# Designing a nanobody against a halobacterial nuclear transport factor 2 family protein

The target is a nuclear transport factor 2 family protein from Halobacteria: MATLQAATTSNGVTVIDVQAVRELCESYCFGTLDWEVDDNDRLSIWGYDAFEVYGRRENGLPDYEAGQRTHEFLRALATYVEEDDELDIQTAGFTKCRFPVLASRYVVRHGDVLRADLRTLEPIED

The starting nanobody, numbered sequentially along its chain, is: QVQLVESGGGSVQAGGSLRLSCAASGSLSSLNTVGWYRQAPGKQRELVAAINSHGNPHYADFVKGRFTISRDNAKNTVYLQMNSLKPEDTAVYYCKAVRFYGPGSFEFEEYWGQGTQVTVSS

In silico complex, binder last:
């Protein structure tokens, strides 16, 4: 039984440079989340966890003390998203006996990243 | 159907080490995340560590560097190396695997092992 009651899923987004995207994803730690680039050059992210991305320590383990690197990762990823496509990352929480509540949403477009905090989409800060 | 079998549990004195193994029937490469949970008598089951298909580990705060999770997809096995064991680590340890159905879905399947007992005496 986990103390977190969240799940993350995304669509598959077409990426320009599959090898660069694999290297980018491998340079970060996604907690218990996973990712895949399929045979059609589409990247997806999912898992039974919130969407939180961390850097790596020198020994390769997650660097939780440095804090999240979520926006850094997404800005880098945006450069590889194909024009006219977008990655839509949604996290849902289960806090009551009701329908899941969307807890966060990121949309990654070519060169742009937007975040919703339940009400609006906003570009992420540099 | 995927089945998970834990092994490597046993009794050890405080400060000792154990290595747990979780062997899966079928390919671990078809599973997304595999983790270890533990449950002591009278307590809720809690996450100990998990590792995704790319080898990225996650640890509960109480682990504090004492345990290491790893996976070997060629052997269909996930390991938990437990060092510096304390009496409070005494519990049944369960392996769990989670598989998502694919992009754009919140549907997933969970698979649990039967558990292996770890007992740490002072």
């Amino acid at each position: 039984m986990a103390t977190l009651q969240a799940a993350t899923t995304s669509n598959g987004v077409t990426v320009i440079d599959v090898q660069a995207v694999r290297e980018l994803c491998e340079s970060y730690c996604f907690g218990t989340l996973d990712w895949e680039v399929d045979d059609n050059d589409r990247l997806s992210i999912w898992g039974y966890d919130a969407f939180e991305v961390y850097g790596r320590r020198e020994n390769g383990l997650p660097d939780y003390e440095a804090g999240q690197r979520t926006h850094e990762f997404l800005r880098a990823l945006a450069t590889y998203v194909e024009e006219d496509d977008e990655l839509d990352i949604q996290t849902a929480g289960f806090t009551k006996c009701r329908f899941p509540v969307l807890a966060s949403r990121y949309v990654v477009r070519h060169g742009d990243v937007l975040r919703a905090d339940l009400r609006t989409l906003e570009p992420i800060e540099d | 159907q995927v089945q998970l079998v834990e092994s490597g549990g046993g009794s050890v004195q405080a400060g000792g080490s154990l290595r747990l193994s979780c062997a899966a029937s079928g390919s671990l490469s078809s599973l997304n995340t595999v983790g270890w949970y533990r449950q002591a008598p009278g307590k809720q089951r809690e996450l100990v560590a998990a590792i995704n298909s790319h080898g990225n580990p996650h640890y509960a705060d109480f682990v504090k560097g004492r345990f290491t999770i790893s996976r070997d997809n060629a052997k269909n096995t996930v390991y938990l190396q437990m060092n510096s064991l304390k009496p409070e680590d005494t519990a049944v340890y369960y392996c769990k695997a989670v598989r998502f159905y694919g992009p754009g879905s919140f549907e997933f399947e969970e698979y649990w092992g039967q558990g292996t007992q770890v007992t740490v005496s002072s």

All structures and binding effects here are model predictions, and experiments might show something different.

## CDR3 and its partners in CDR2

What happens when the nanobody takes Gly104→Thr and Phe108→Tyr in CDR3?

It is predicted to bind much more weakly, and the starting design stays. Gly104 normally makes backbone hydrogen bonds with target Thr9 and Ser10, while Phe108 rests against target Tyr48. A branched threonine may disturb that close backbone pairing, but the variant has no reliable modelled position in which to check.

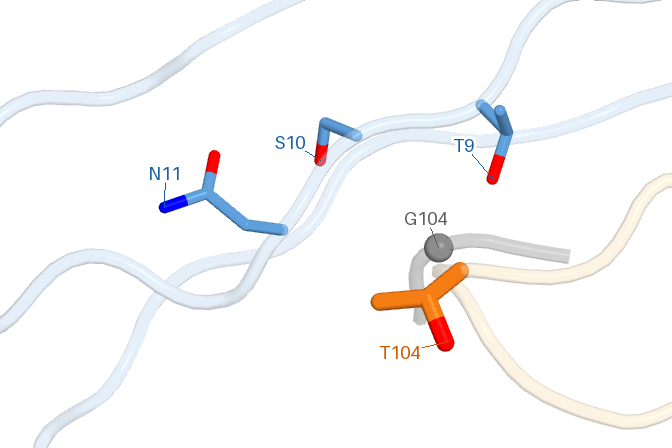
Gly104→Thr beside target Thr9, Ser10 and Asn11, with the old side chain gray, the new one orange and target residues blue. Dashes in these pictures mark polar contacts in a single prediction; a bond that most other predictions lack is treated as absent in the text.

How does Ala50→Ser in CDR2 fare together with Phe108→Leu?

This variant is expected to be a weaker binder and is set aside. Ala50 only grazes target Thr32, so losing the ring that meets target Tyr48 is a plausible cause. The new contacts are uncertain, however, and neither edit is tested alone.

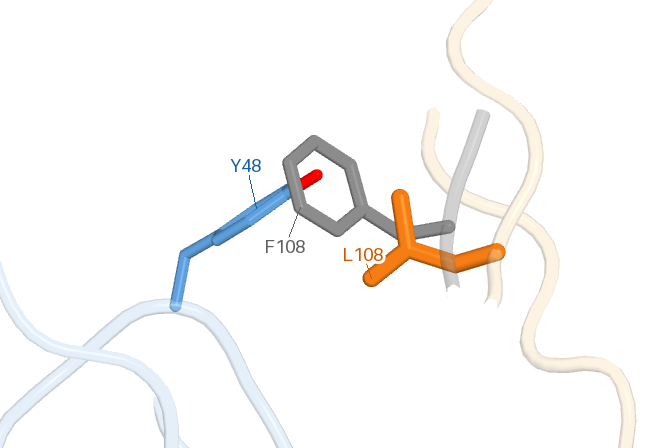
Phe108→Leu beside target Tyr48.

What about Asn56→Ser with Phe108→Trp?

The pair is predicted to stabilize the complex, and this becomes the best design so far. Ser56, like the asparagine, only brushes target residues Tyr28 to Gly31 and Arg56. The larger ring of Trp108 keeps target Tyr48 and reaches target Ala7, while binder Asn32 settles against target Asp34. The wider aromatic contact may help, though the serine could contribute too.

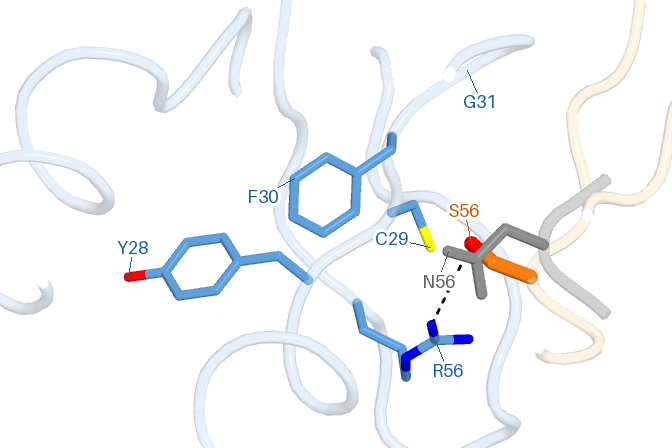
Asn56→Ser near target Tyr28, Cys29, Phe30, Gly31 and Arg56.

## The CDR2 loop and the middle of CDR3

What follows from Ser53→Gly and Pro57→Leu in CDR2, plus Phe100→Leu in CDR3?

The design is predicted to bind far more weakly, so the edits are dropped. Ser53 hydrogen-bonds to target Asp34 through both backbone and side chain, and Phe100 lies against target Trp46 and Gly47. Removing a hydroxyl, a ring and a loop-stiffening proline could each do harm, and no dependable binding arrangement emerges to distinguish them.

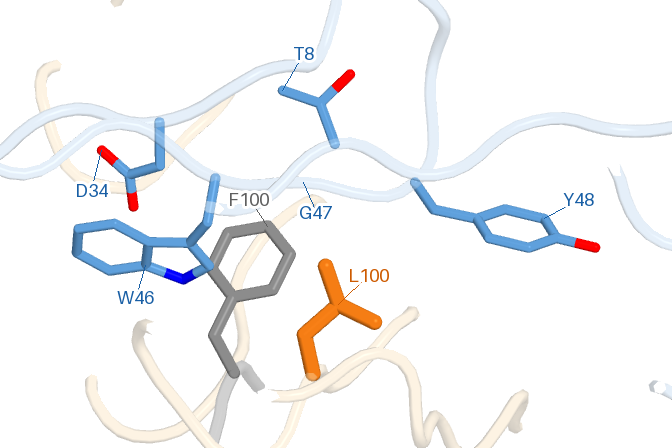
Phe100→Leu among target Thr8, Asp34, Trp46, Gly47 and Tyr48.

And if the trial is limited to Pro57→Ala and Phe100→Leu?

A much weaker binder is again expected, and it is not kept. Its placement is unresolved even with Ser53 intact. Pro57 has only glancing contact with target Arg56, Gly60 and Pro62, but may hold CDR2 in shape. Leucine, meanwhile, lacks the flat face that Phe100 offers target Trp46.

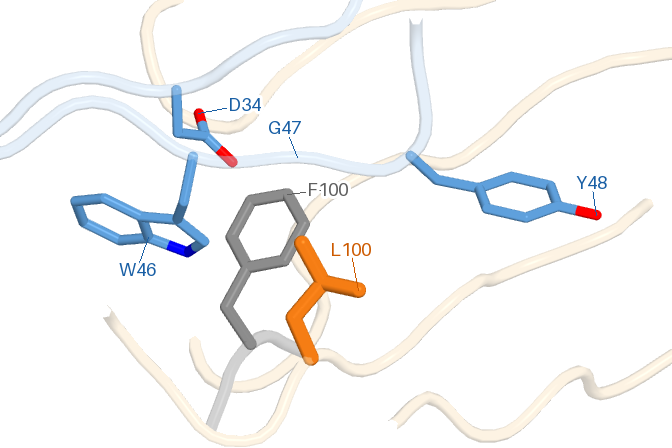
Phe100→Leu near target Asp34, Trp46, Gly47 and Tyr48.

What do Ser56→Gly, Pro57→Arg and Pro103→Phe do?

Together they are predicted to destabilize the complex severely and are discarded. Pro103 in CDR3 nestles against target Asn11 and Trp46, where phenylalanine may be too bulky. Trading two prolines away and adding a glycine could also loosen both loops. These remain guesses, since the variant cannot be placed with confidence.

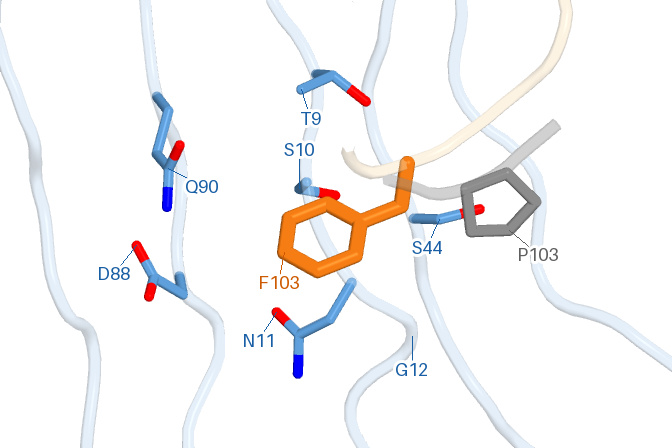
Pro103→Phe near target Thr9, Ser10, Asn11, Ser44 and Gln90.

How does His54→Phe in CDR2 combine with Phe100→Leu?

Predicted binding is much weaker, leaving the best design so far unchanged. His54 leans on target Trp35 and hydrogen-bonds to its backbone. Phenylalanine keeps a ring but has no nitrogen for that bond. The new interface is uncertain, and Leu100 could equally be responsible.

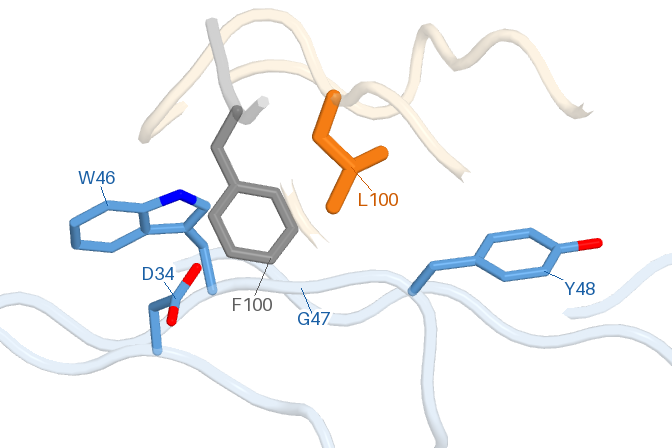
Phe100→Leu with target Asp34, Trp46, Gly47 and Tyr48.

What comes of Asn32→Gln in CDR1, His58→Tyr in CDR2 and Phe100→Leu?

The result is expected to be a far weaker binder and goes no further. Gln32 shifts from target Asp34 to Trp46. Tyr58 still touches target Gly31 and Tyr64, but loses histidine's hydrogen bond to Tyr64 and its contact with target Thr32. Leu100 keeps target Trp46 without Gly47, and binder Pro103 loses Trp46. Leu100 thus appears in four variants with much weaker predicted binding, though never alone.

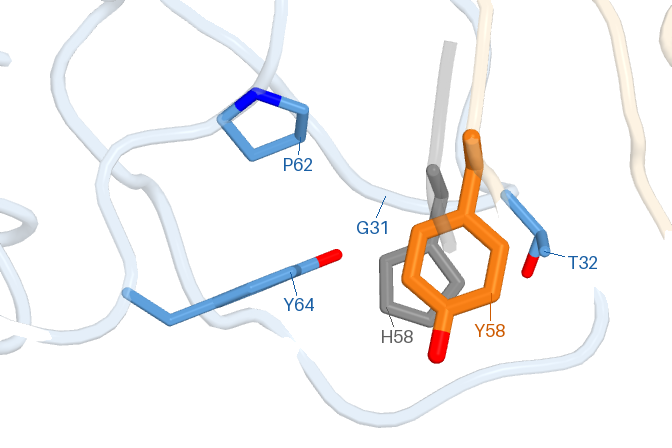
His58→Tyr near target Gly31, Thr32, Pro62 and Tyr64.

What is the effect of Ser56→Val with Ser105→Arg in CDR3?

These edits are predicted to destabilize the complex greatly and are not retained. Val56 skims only target Cys29 and Arg56, while Arg105 preserves the backbone hydrogen bond to target Thr9. Binder Asn32 gains contact with target Trp46 as Pro103 loses it. Such modest shifts do not explain so large a change.

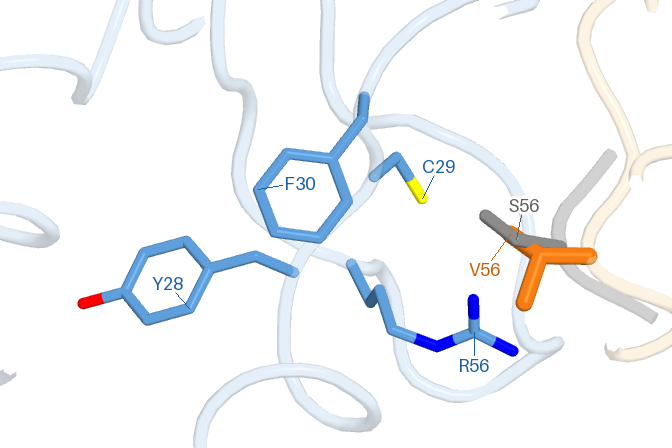
Ser56→Val near target Tyr28, Cys29, Phe30 and Arg56.

## CDR1 and the surface around target Asp34

Where do Asn32→Tyr and the CDR2 edit Gly55→Asp lead?

The nanobody is predicted to bind more tightly, and both edits carry forward. Tyr32 has only faint contact with target Asp34, less than the asparagine had. Asp55 comes just within reach of target Arg56, where glycine made no steady contact. Binder Pro57 now presses against target Pro62, while Pro103 loses target Trp46. Attraction between aspartate and arginine may help, but the contacts give no clear explanation.

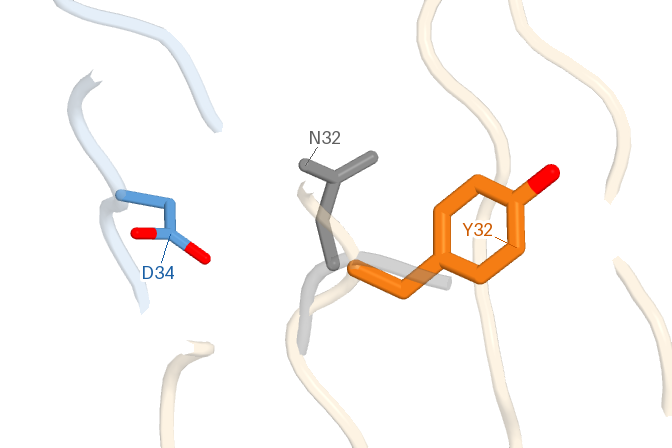
Asn32→Tyr beside target Asp34.

What if Tyr32→Asn and Trp108→Phe restore two original residues, alongside Thr33→Val?

This is expected to be a stronger binder and becomes the best design so far. Asn32 sits against target Asp34 and hydrogen-bonds to it. Val33 gives up threonine's contact and hydrogen bond with target Thr32 and meets target Tyr48. Phe108 joins it there, whereas Trp108 had no steady contact left in the preceding design.

Elsewhere, binder Asn52 gains a hydrogen bond to Asp34, and Gly102 and Pro103 engage target Trp46, although His58 loses target Thr32 and Pro103 loses target Ser44. Polar partners for Asp34 and nonpolar cover for Tyr48 plausibly explain the gain, which cannot be assigned to one edit.

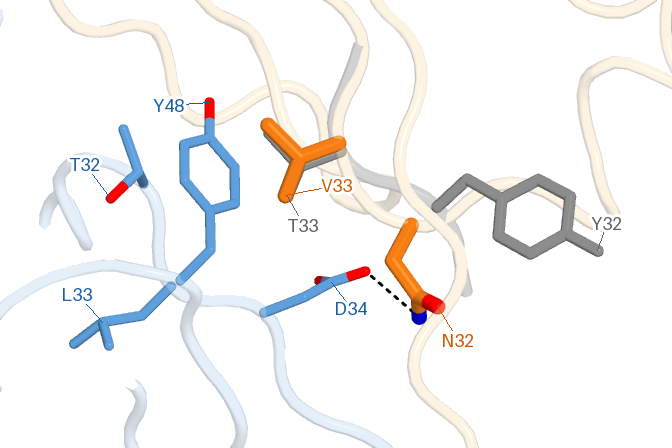
Thr33→Val and Tyr32→Asn near target Thr32, Leu33, Asp34 and Tyr48.

## The flanks and core of CDR2 and CDR3

What changes with Tyr59→Phe in CDR2 and Gly102→Leu in CDR3?

Predicted binding is about the same, so the best design so far stands. Phe59 keeps the backbone hydrogen bond to target Tyr64 and, along with binder Pro57, picks up target Leu61. Leu102 loses glycine's backbone bond to target Trp46 and only grazes that residue and target Thr9. Binder Phe100 also loses target Tyr48. The gains and losses may cancel.

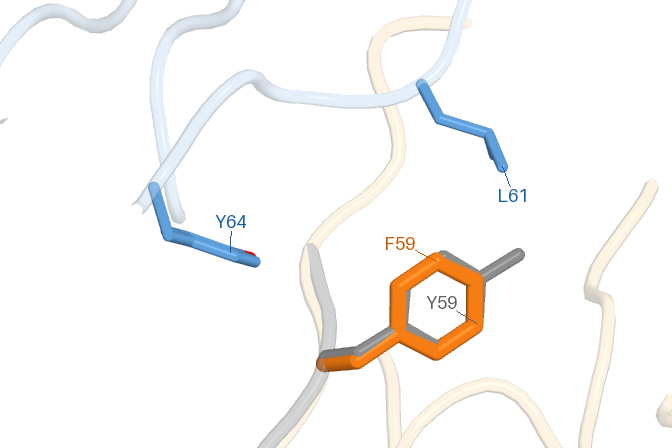
Tyr59→Phe near target Leu61 and Tyr64.

How does the design respond to Ser53→Asp and Phe100→Asn?

It is predicted to bind much more weakly, and neither edit stays. Asp53 would put a negative charge beside target Asp34, serine's hydrogen-bond partner. Asn100 would replace a ring spanning target Asp34, Trp46, Gly47 and Tyr48 with a small polar group. Both look unfavorable, though the variant has no trustworthy modelled fit to confirm either.

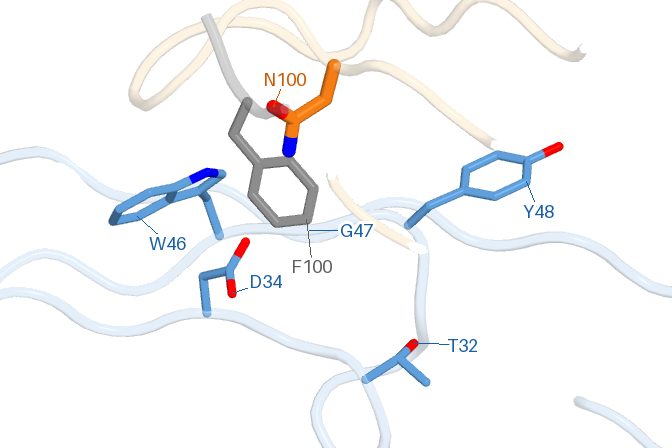
Ser53→Asp and Phe100→Asn are paired in this trial, with Phe100→Asn shown near target Thr32, Asp34, Trp46, Gly47 and Tyr48.

What results from Val33→Asn and His58→Met?

The pair is predicted to destabilize the complex substantially and is dropped. Asn33 leaves target Tyr48 and hydrogen-bonds to the backbone of target Thr32, much as threonine did. Met58 touches target Gly31 and Thr32 but loses Tyr64 altogether. Binder Pro103 regains target Ser44, but Asn32 loosens from target Asp34, Asn52 loses its hydrogen bond there, and Ser56 loses one to the backbone of target Phe30. The disturbance appears to spread beyond the edited positions.

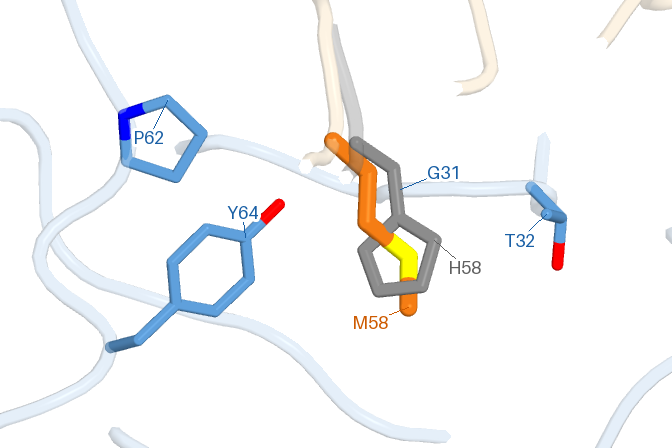
His58→Met near target Gly31, Thr32, Pro62 and Tyr64.

What about Asn52→Arg with Pro103→Thr?

A far weaker binder is expected, and the best design so far remains. Asn52 hydrogen-bonds to target Asp34 and the backbone of target Leu33. Arginine complements aspartate in charge but may be too long here, while Thr103 removes the proline ring against target Asn11 and Trp46. With the variant's placement in doubt, either could matter.

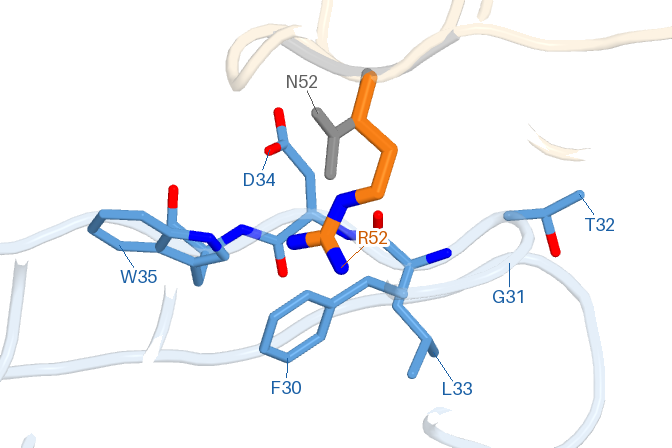
Asn52→Arg, laid onto the earlier design's pose, near target Phe30, Gly31, Thr32, Leu33, Asp34 and Trp35.

## The whole interface

The best design overall differs from the start by Thr33→Val, Gly55→Asp and Asn56→Ser. It has a confidently modelled interface and is predicted to bind much more tightly.

Its sequence is: QVQLVESGGGSVQAGGSLRLSCAASGSLSSLNVVGWYRQAPGKQRELVAAINSHDSPHYADFVKGRFTISRDNAKNTVYLQMNSLKPEDTAVYYCKAVRFYGPGSFEFEEYWGQGTQVTVSS

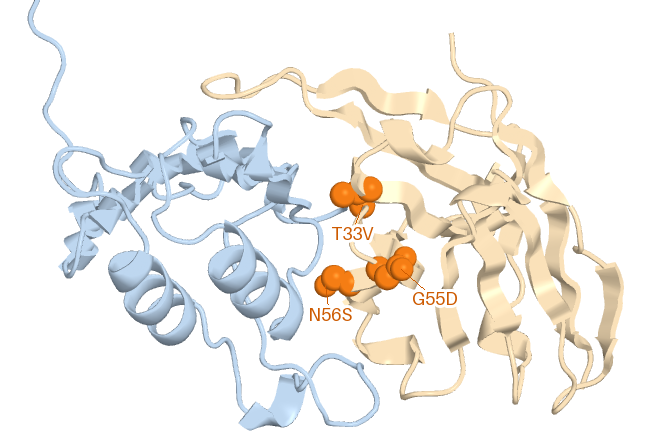
The final complex, with the target pale blue, the binder pale orange and side chains that differ from the start as orange spheres.

The predictions favor compact, neutral hydrogen-bonding side chains around target Asp34, supplied by binder Asn32, Asn52 and Ser53. Target Trp46 and Tyr48 suit aromatic and nonpolar partners: Phe100 spans both, while Val33, Val98 and Phe108 surround Tyr48 and framework Tyr37 hydrogen-bonds to it. Binder His54 and His58 combine ring contact with hydrogen bonding at target Trp35 and Tyr64, respectively.

In CDR3, Gly104 and Ser105 offer backbone bonds to the target strand at Thr9 and Ser10, and Phe106 covers target Ala7 to Thr9 and Gln90 to Ala92. In CDR2, the favored design has a small polar Ser56 by target Phe30 and an acidic Asp55 near target Arg56.

The predictions argue against removing the ring at binder position 100, replacing Pro57, Pro103, Gly104 or either histidine, and putting charges at positions 52 or 53. Every trial combines edits, so these cautions apply most firmly to the combinations tried.